# Minibinder mutations against an acyl-homoserine-lactone synthase

The target is acyl-homoserine-lactone synthase from Rhodobacterales: MAFLKLRKEVFIHELSWPLFHADQMEFEQYDSPATRYIIFHDDDKVLGGARLLRTDWQLSRGKVKYTYMIRDAYNGLLPGLSTEICSSEPPVDSDVWEMTRFVSRDGEMVGAEIIKAGIEYLTSIKAKRCLFLSSPAFMRVGRRMGYQATALGPIISNKDGRFLAFSCEL

Starting binder: DRERQAVYILELDEDDEVIGGFFRRIDGSEWVAVTVEEMRRYFERRDPGAWRRFMRSARRMIREIRFGDSPFFFFR

Predicted complex (target, then binder):
């Protein structure tokens, strides 16, 4: 718990805006050695990105174990996402990764290239599945790209929108 | 202009410094492992200041990914 407070001394809290969705622990628990960042750029301008996180990584602080967003929500650690986000226990497997926290500044094309890049990278390291936690609209983008997306649970609504966990075989 | 568009998969150390990654041009066919020095040379070959501008833009994006107001997705 205490080490998460050190991240706030960066003094960008107000620019991170409503941090009530991501309490102090969420920032630290997802920044691990099994994390990669996808960065799409045009010349020297970055236009979008996302995060990849391996599902077998965990961080233990006190009695609480943190892993990846879908599993932490399933275990009741992320109240805004409901424990029903995944209908069965999410995997813990070095061959399974989670792609989340998409940012795109230039429409669906940048988002599609980010998904493609993440899937190509995971395939190159012989991963078996990629999990997503995003909007239903994002799953439709993946399907238009030709990927077979399988829902892992129902659509969950909160004040930030509608969210769906889904998987893609690699 | 697709010839200038590319994607990195970046690895960071504990101090949030980029230590390397994988690179592919959008109009290309292969992923290539790259060191930080190779990344710098790629940008500086065309413009001496491009590397610093890219790194500033990339660090800003990574902060937005970590600390942005939505954990999921920004479109438009």
């Amino acid at each position: 718990m205490a080490f998460l407070k050190l991240r706030k001394e960066v003094f960008i809290h107000e620019l991170s805006w409503p941090l009530f969705h991501a309490d102090q622990m969420e920032f630290e628990q997802y920044d691990s050695p099994a994390t990669r960042y996808i960065i799409f750029h045009d010349d020297d301008k970055v236009l979008g990105g996302a995060r990849l996180l391996r599902t077998d990584w965990q961080l233990s602080r006190g009695k609480v174990k943190y892993t990846y967003m879908i599993r932490d929500a399933y275990n009741g650690l992320l109240p805004g996402l409901s424990t029903e986000i995944c209908s069965s226990e999410p995997p813990v497997d070095s061959d399974v990764w989670e792609m989340t926290r998409f940012v795109s500044r230039d429409g669906e094309m940048v988002g599609a290239e980010i998904i493609k890049a993440g899937i190509e990278y995971l395939t190159s390291i012989k991963a078996k599945r990629c999990l997503f936690l995003s909007s239903p609209a994002f799953m439709r983008v993946g399907r238009r790209m030709g990927y077979q997306a399988t829902a892992l649970g129902p659509i969950i609504s909160n004040k930030d929108g509608r969210f769906l966990a889904f998987s893609c075989e690699l | 202009d697709r010839e200038r568009q590319a994607v990195y998969i970046l690895e960071l150390d504990e101090d949030d410094e980029v230590i390397g990654g994988f690179f592919r041009r959008i109009d290309g066919s292969e992923w290539v492992a790259v060191t930080v020095e190779e990344m710098r040379r790629y940008f500086e070959r065309r413009d001496p200041g491009a590397w610093r501008r890219f790194m500033r833009s990339a660090r800003r994006m990574i902060r937005e990914i970590r600390f942005g107001d939505s954990p999921f997705f920004f479109f438009r």

All structures and binding outcomes here are computed predictions, and experiments might show otherwise.

Candidate 1. Is the binder predicted to bind better with R66Y and F75W? Result: No, far worse. Binder R66 forms a salt bridge with target D31 and hydrogen bonds with Y37 and R101; tyrosine trades these for contact with target F27. W75 keeps its predecessor's contact with target F138 as the pose shifts. Either mutation could be responsible.

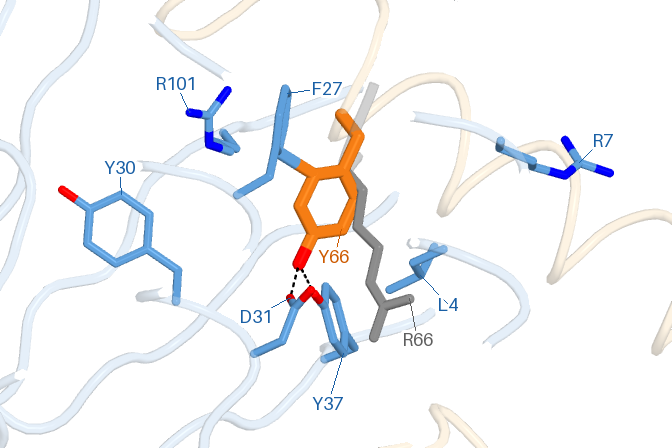
R66Y near target F27, D31, Y37 and R101, with the old side chain gray, the new one orange and target residues blue. Throughout, dashed lines are the polar contacts of just the one model drawn; some don't hold up in repeat predictions, and the text doesn't count them.

Candidate 2. Can the P71E variant out-bind the working design in the model? Result: No, it ties. Binder P71 only grazes target M69 and R101, and glutamate finds no lasting partner. Although the pose moves, this loop position seems to contribute little.

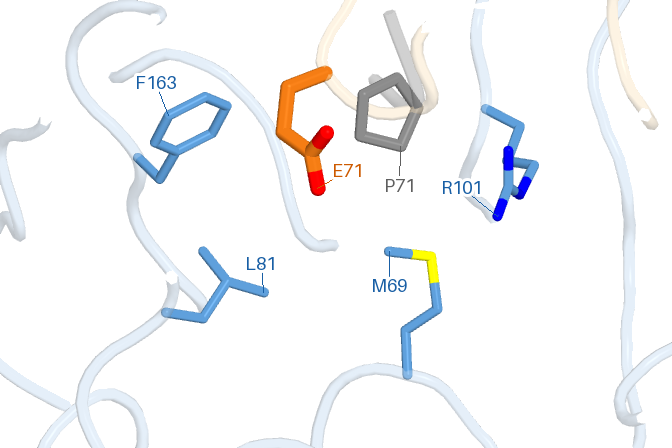
P71E with target M69, L81, R101 and F163.

Candidate 3. Do L12A and R24L damage predicted binding? Result: They do; it suffers badly. Binder A12 still rests against target Y37, but L24 cannot make arginine's salt bridge to target E120. In the shifted pose, binder W31 also loses its hydrogen bond to E120, and binder I26 leaves target F40 and E113. The lost charge pair is a plausible cause, though L12A may contribute.

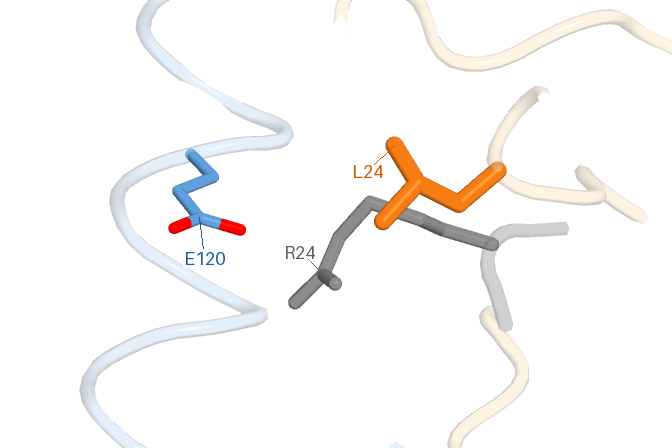
R24L beside target E120, with the old binder laid onto the new pose.

Candidate 4. In modelled binding, is the variant with L10F and F54W an improvement or a regression? Result: A regression. Binder F10 keeps the backbone hydrogen bond to target Y37, while W54 loses phenylalanine's contact with target V46. The binder moves, and its Y8 no longer lies against target H41. One or both larger side chains may fit poorly against the target's strands.

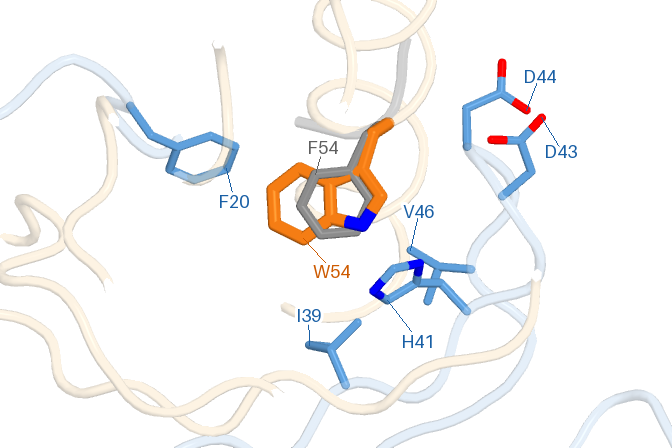
F54W among target H41, D44 and V46, with the old binder overlaid on the new pose.

Candidate 5. Is the binder expected to bind better with R66K? Result: Yes, better, and this becomes the working design. Lysine stays against target Y37 but, in this structure, lacks arginine's hydrogen bonds and its salt bridge to target D31. The pose shifts, and binder G68 gains a backbone hydrogen bond to target R101. The slimmer side chain may let the neighboring loop settle, but the contacts do not clearly explain the gain.

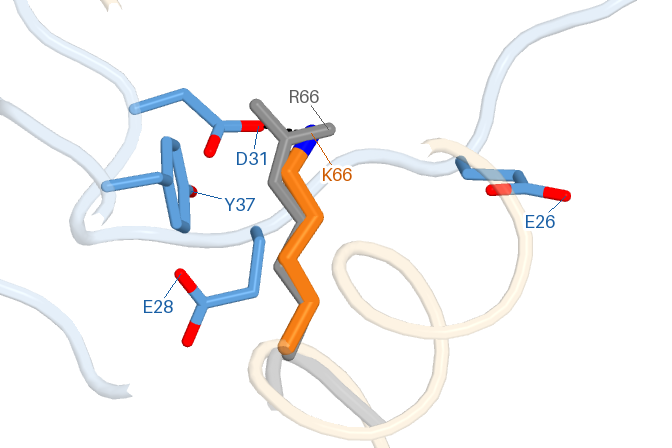
R66K with target E26, E28, D31 and Y37, the old binder superimposed on the new pose.

Candidate 6. Can the R24A variant out-bind the working design in the prediction? Result: No, it falls far short. In the working design, binder R24 forms salt bridges with target E113 and E120, whereas alanine reaches neither. Binder I26 again comes away from target F40 and E113. Arginine appears to anchor the binder to this helix despite the like charge of target K116 nearby.

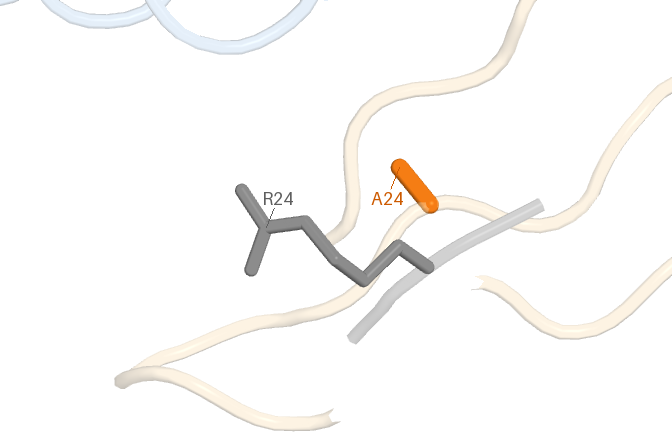
R24A, with the old binder laid onto the new pose and no target residue close enough to draw.

Candidate 7. Do R46N and E64N harm computed binding? Result: They do, severely. Binder R46 loses its salt bridge to target D43, and binder E64 loses both its salt bridge to target R105 and its contact with V103. Neither short, neutral asparagine finds a steady partner. The missing charge pairs probably matter, but their shares cannot be separated.

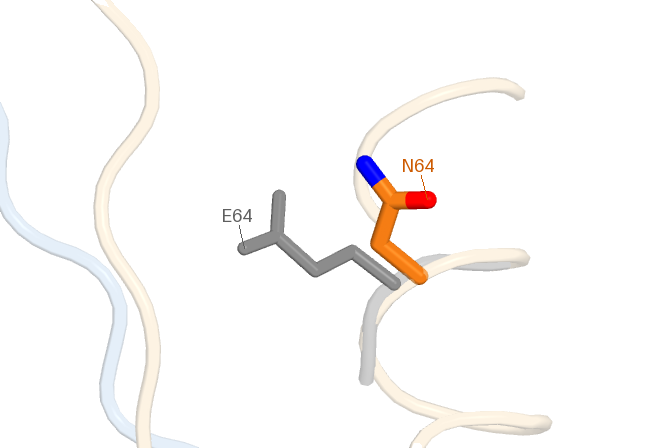
E64N, with the old binder overlaid on the new pose and no target residue near enough to show.

Candidate 8. Is the variant with Q5T and F74W a predicted improvement or a regression? Result: A large regression. Binder Q5 lies against target F40 and hydrogen-bonds to D42, while binder F74 sits among target F102, G111 and F138. The variant cannot be placed reliably on the target, so there are no new contacts to explain the loss.

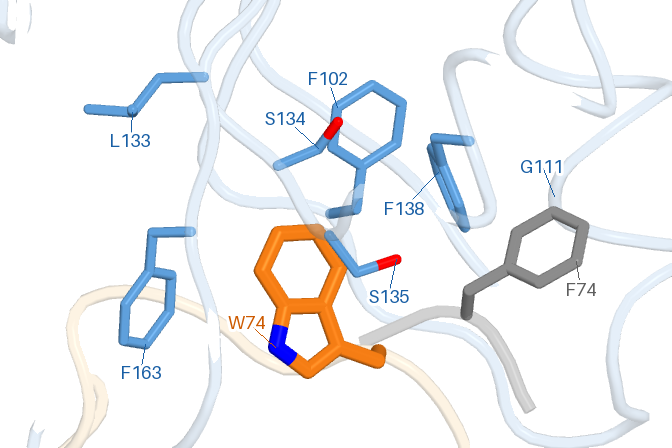
F74W with target residues including F102, G111 and F138.

Candidate 9. Does the modelled binder bind better with W31F and D69K? Result: Yes, better, and both mutations join R66K in the working design. Binder F31 gives up tryptophan's hydrogen bond to target E120 but keeps the packing against A117 and E120 and adds Y121. As the pose shifts, binder position 69 goes from brushing target D160 to brushing L15. Better ring packing or relief of repulsion between the aspartates could each explain the gain.

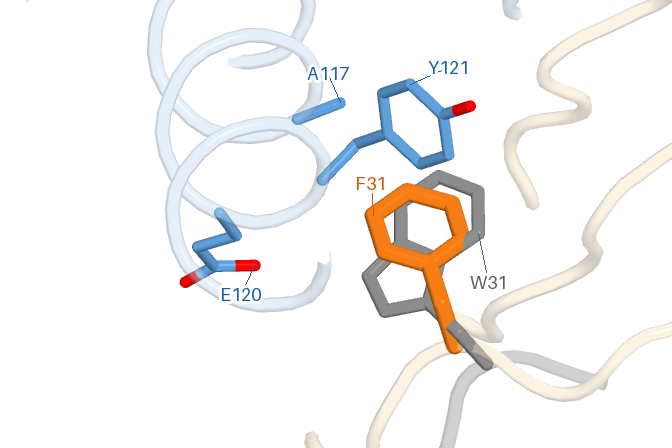
W31F against target A117, E120 and Y121.

Candidate 10. Can the variant with R4N and F67Y beat the working design's predicted binding? Result: No, it ties. Binder N4 loses the salt bridge to target D43 but keeps the backbone hydrogen bond, which may be the more important link. The ring at binder position 67 moves from target K8 and F11 to E28.

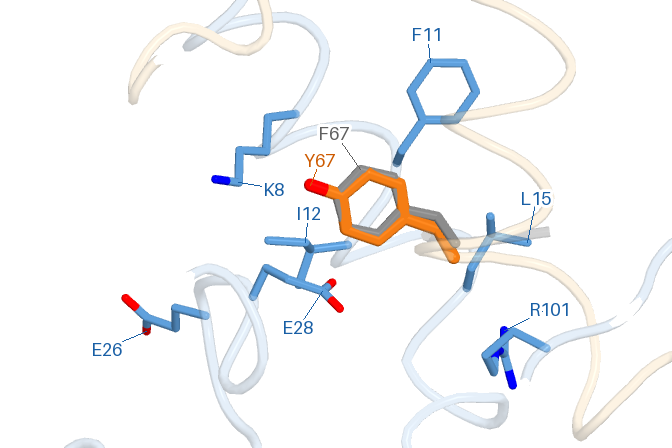
F67Y with target residues including K8, F11 and E28.

Candidate 11. Do D15N and R59K damage expected binding? Result: They don't; it is stable. Neither binder position has a steady target contact before or after, which probably explains the tolerance.

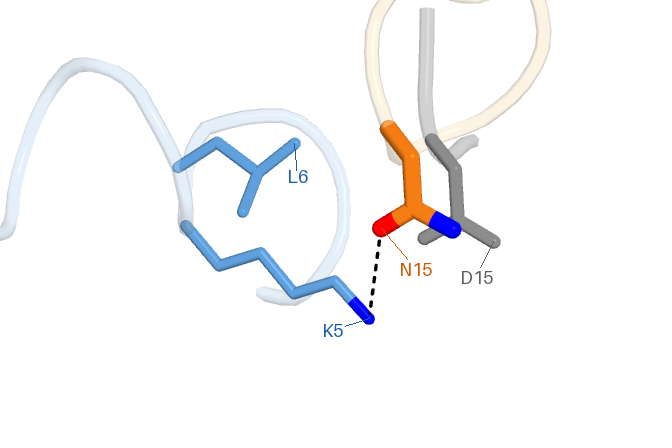
D15N near target K5 and L6.

Candidate 12. In computed binding, are S57V and S70L an improvement or a regression? Result: A large regression. Binder S57 hydrogen-bonds to the backbone of target V46; valine still touches V46 but has no hydroxyl to offer. Binder L70 puts a hydrophobic group against charged target D160, where serine has no steady contact. The pose shifts, and either mismatch could be the cause.

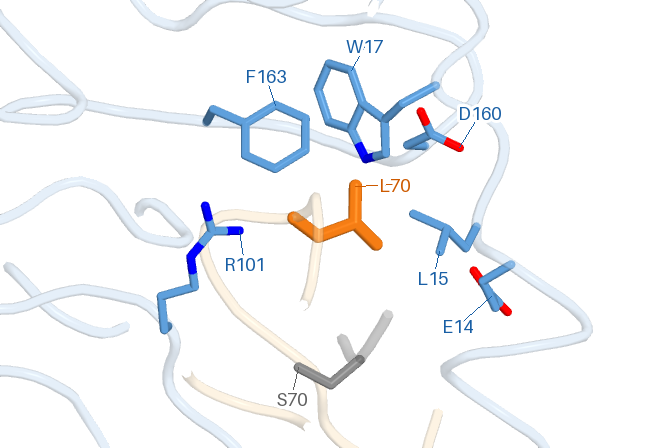
S70L near target L15, W17 and D160, with the old binder superimposed on the new pose.

Candidate 13. Is the binder predicted to bind better with R24K and F31E? Result: No, far worse. Binder K24 preserves the salt bridge to target E120. Binder E31, however, loses the ring's packing against target A117, E120 and Y121 and brings a negative charge close to E120, making it the likelier cause.

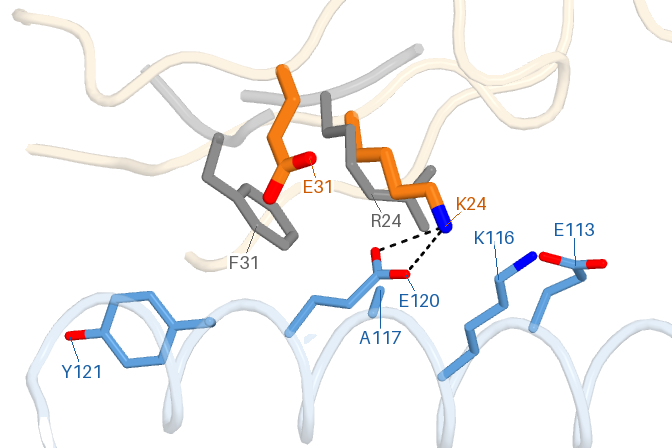
R24K and F31E with target E113, K116, A117, E120 and Y121.

Candidate 14. Can the variant with F31E and A50V out-bind the working design in the model? Result: No, it falls far short. Binder V50 makes fuller contact with target D44 than alanine does, while binder E31 again replaces ring packing with a like charge beside target E120. Two large losses share F31E, which points to that mutation, although it is not tested alone.

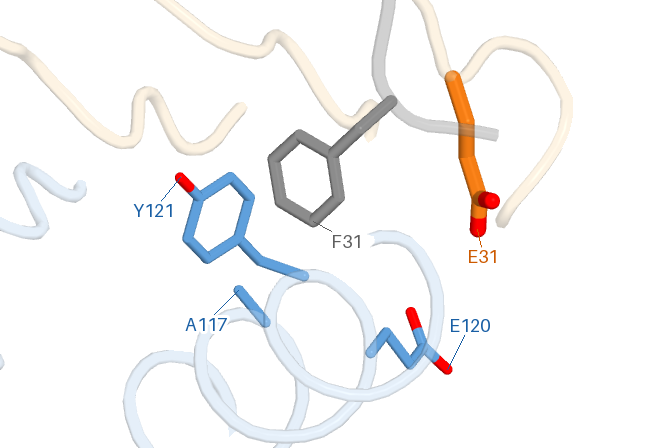
F31E beside target A117, E120 and Y121.

Candidate 15. Does F73S hurt predicted binding? Result: It doesn't; binding holds steady. Binder F73 lies against target R101 and V103, which serine only skims. This ring seems dispensable, perhaps because the binder's tail can take several arrangements.

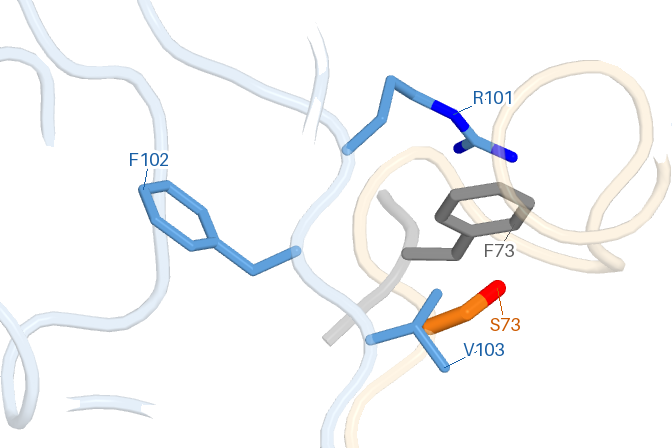
F73S with target R101, F102 and V103.

Candidate 16. Is the variant with L10K and G68K an improvement or a regression in modelled binding? Result: A large regression. Binder K10 keeps the backbone hydrogen bond to target Y37 but loses leucine's packing against I39, and binder Y8 and L12 lose their packing against target H41 and Y37. Binder position 68 only grazes target R101 either way. A charge on this hydrophobic strand contact is a plausible cause, though losing glycine's flexibility may also matter.

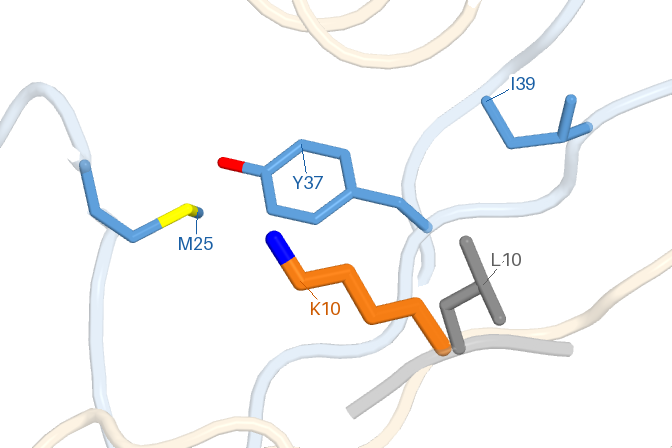
L10K with target M25, Y37 and I39.

The best design carries W31F, R66K and D69K. It has a confidently modelled interface and is predicted to bind far better than the start.

Final binder: DRERQAVYILELDEDDEVIGGFFRRIDGSEFVAVTVEEMRRYFERRDPGAWRRFMRSARRMIREIKFGKSPFFFFR

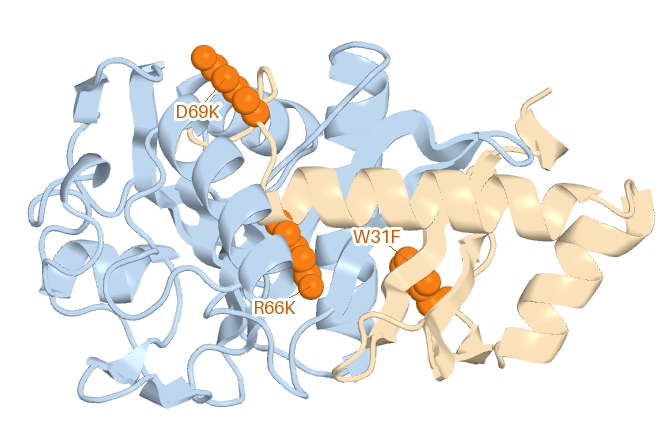
The whole final complex, target pale blue and binder pale orange, with the side chains from W31F, R66K and D69K as orange spheres.

What do the predictions favor against this target? They favor a binder strand that pairs with the target's sheet, with backbone hydrogen bonds from binder positions 4, 6, 8 and 10 to target D43, H41, I39 and Y37. Hydrophobic binder L10, F54, M61 and I65 cover the surface around target Y37, I39 and V46. At the target helix bearing E120, the favored combination is a long, positive side chain at binder position 24 and an aromatic ring at 31. At binder position 66, lysine is preferred to arginine, and in the final model it reaches target D31.

The predictions argue most directly against shortening binder R24 or placing an acid at 31. Paired mutations suggest, less certainly, keeping the polar contacts of binder R46, S57 and E64 and avoiding charge at 10 or extra bulk at 10 and 54. Binder positions 4, 15, 59, 67, 71 and 73 tolerate the substitutions tried, with no predicted gain.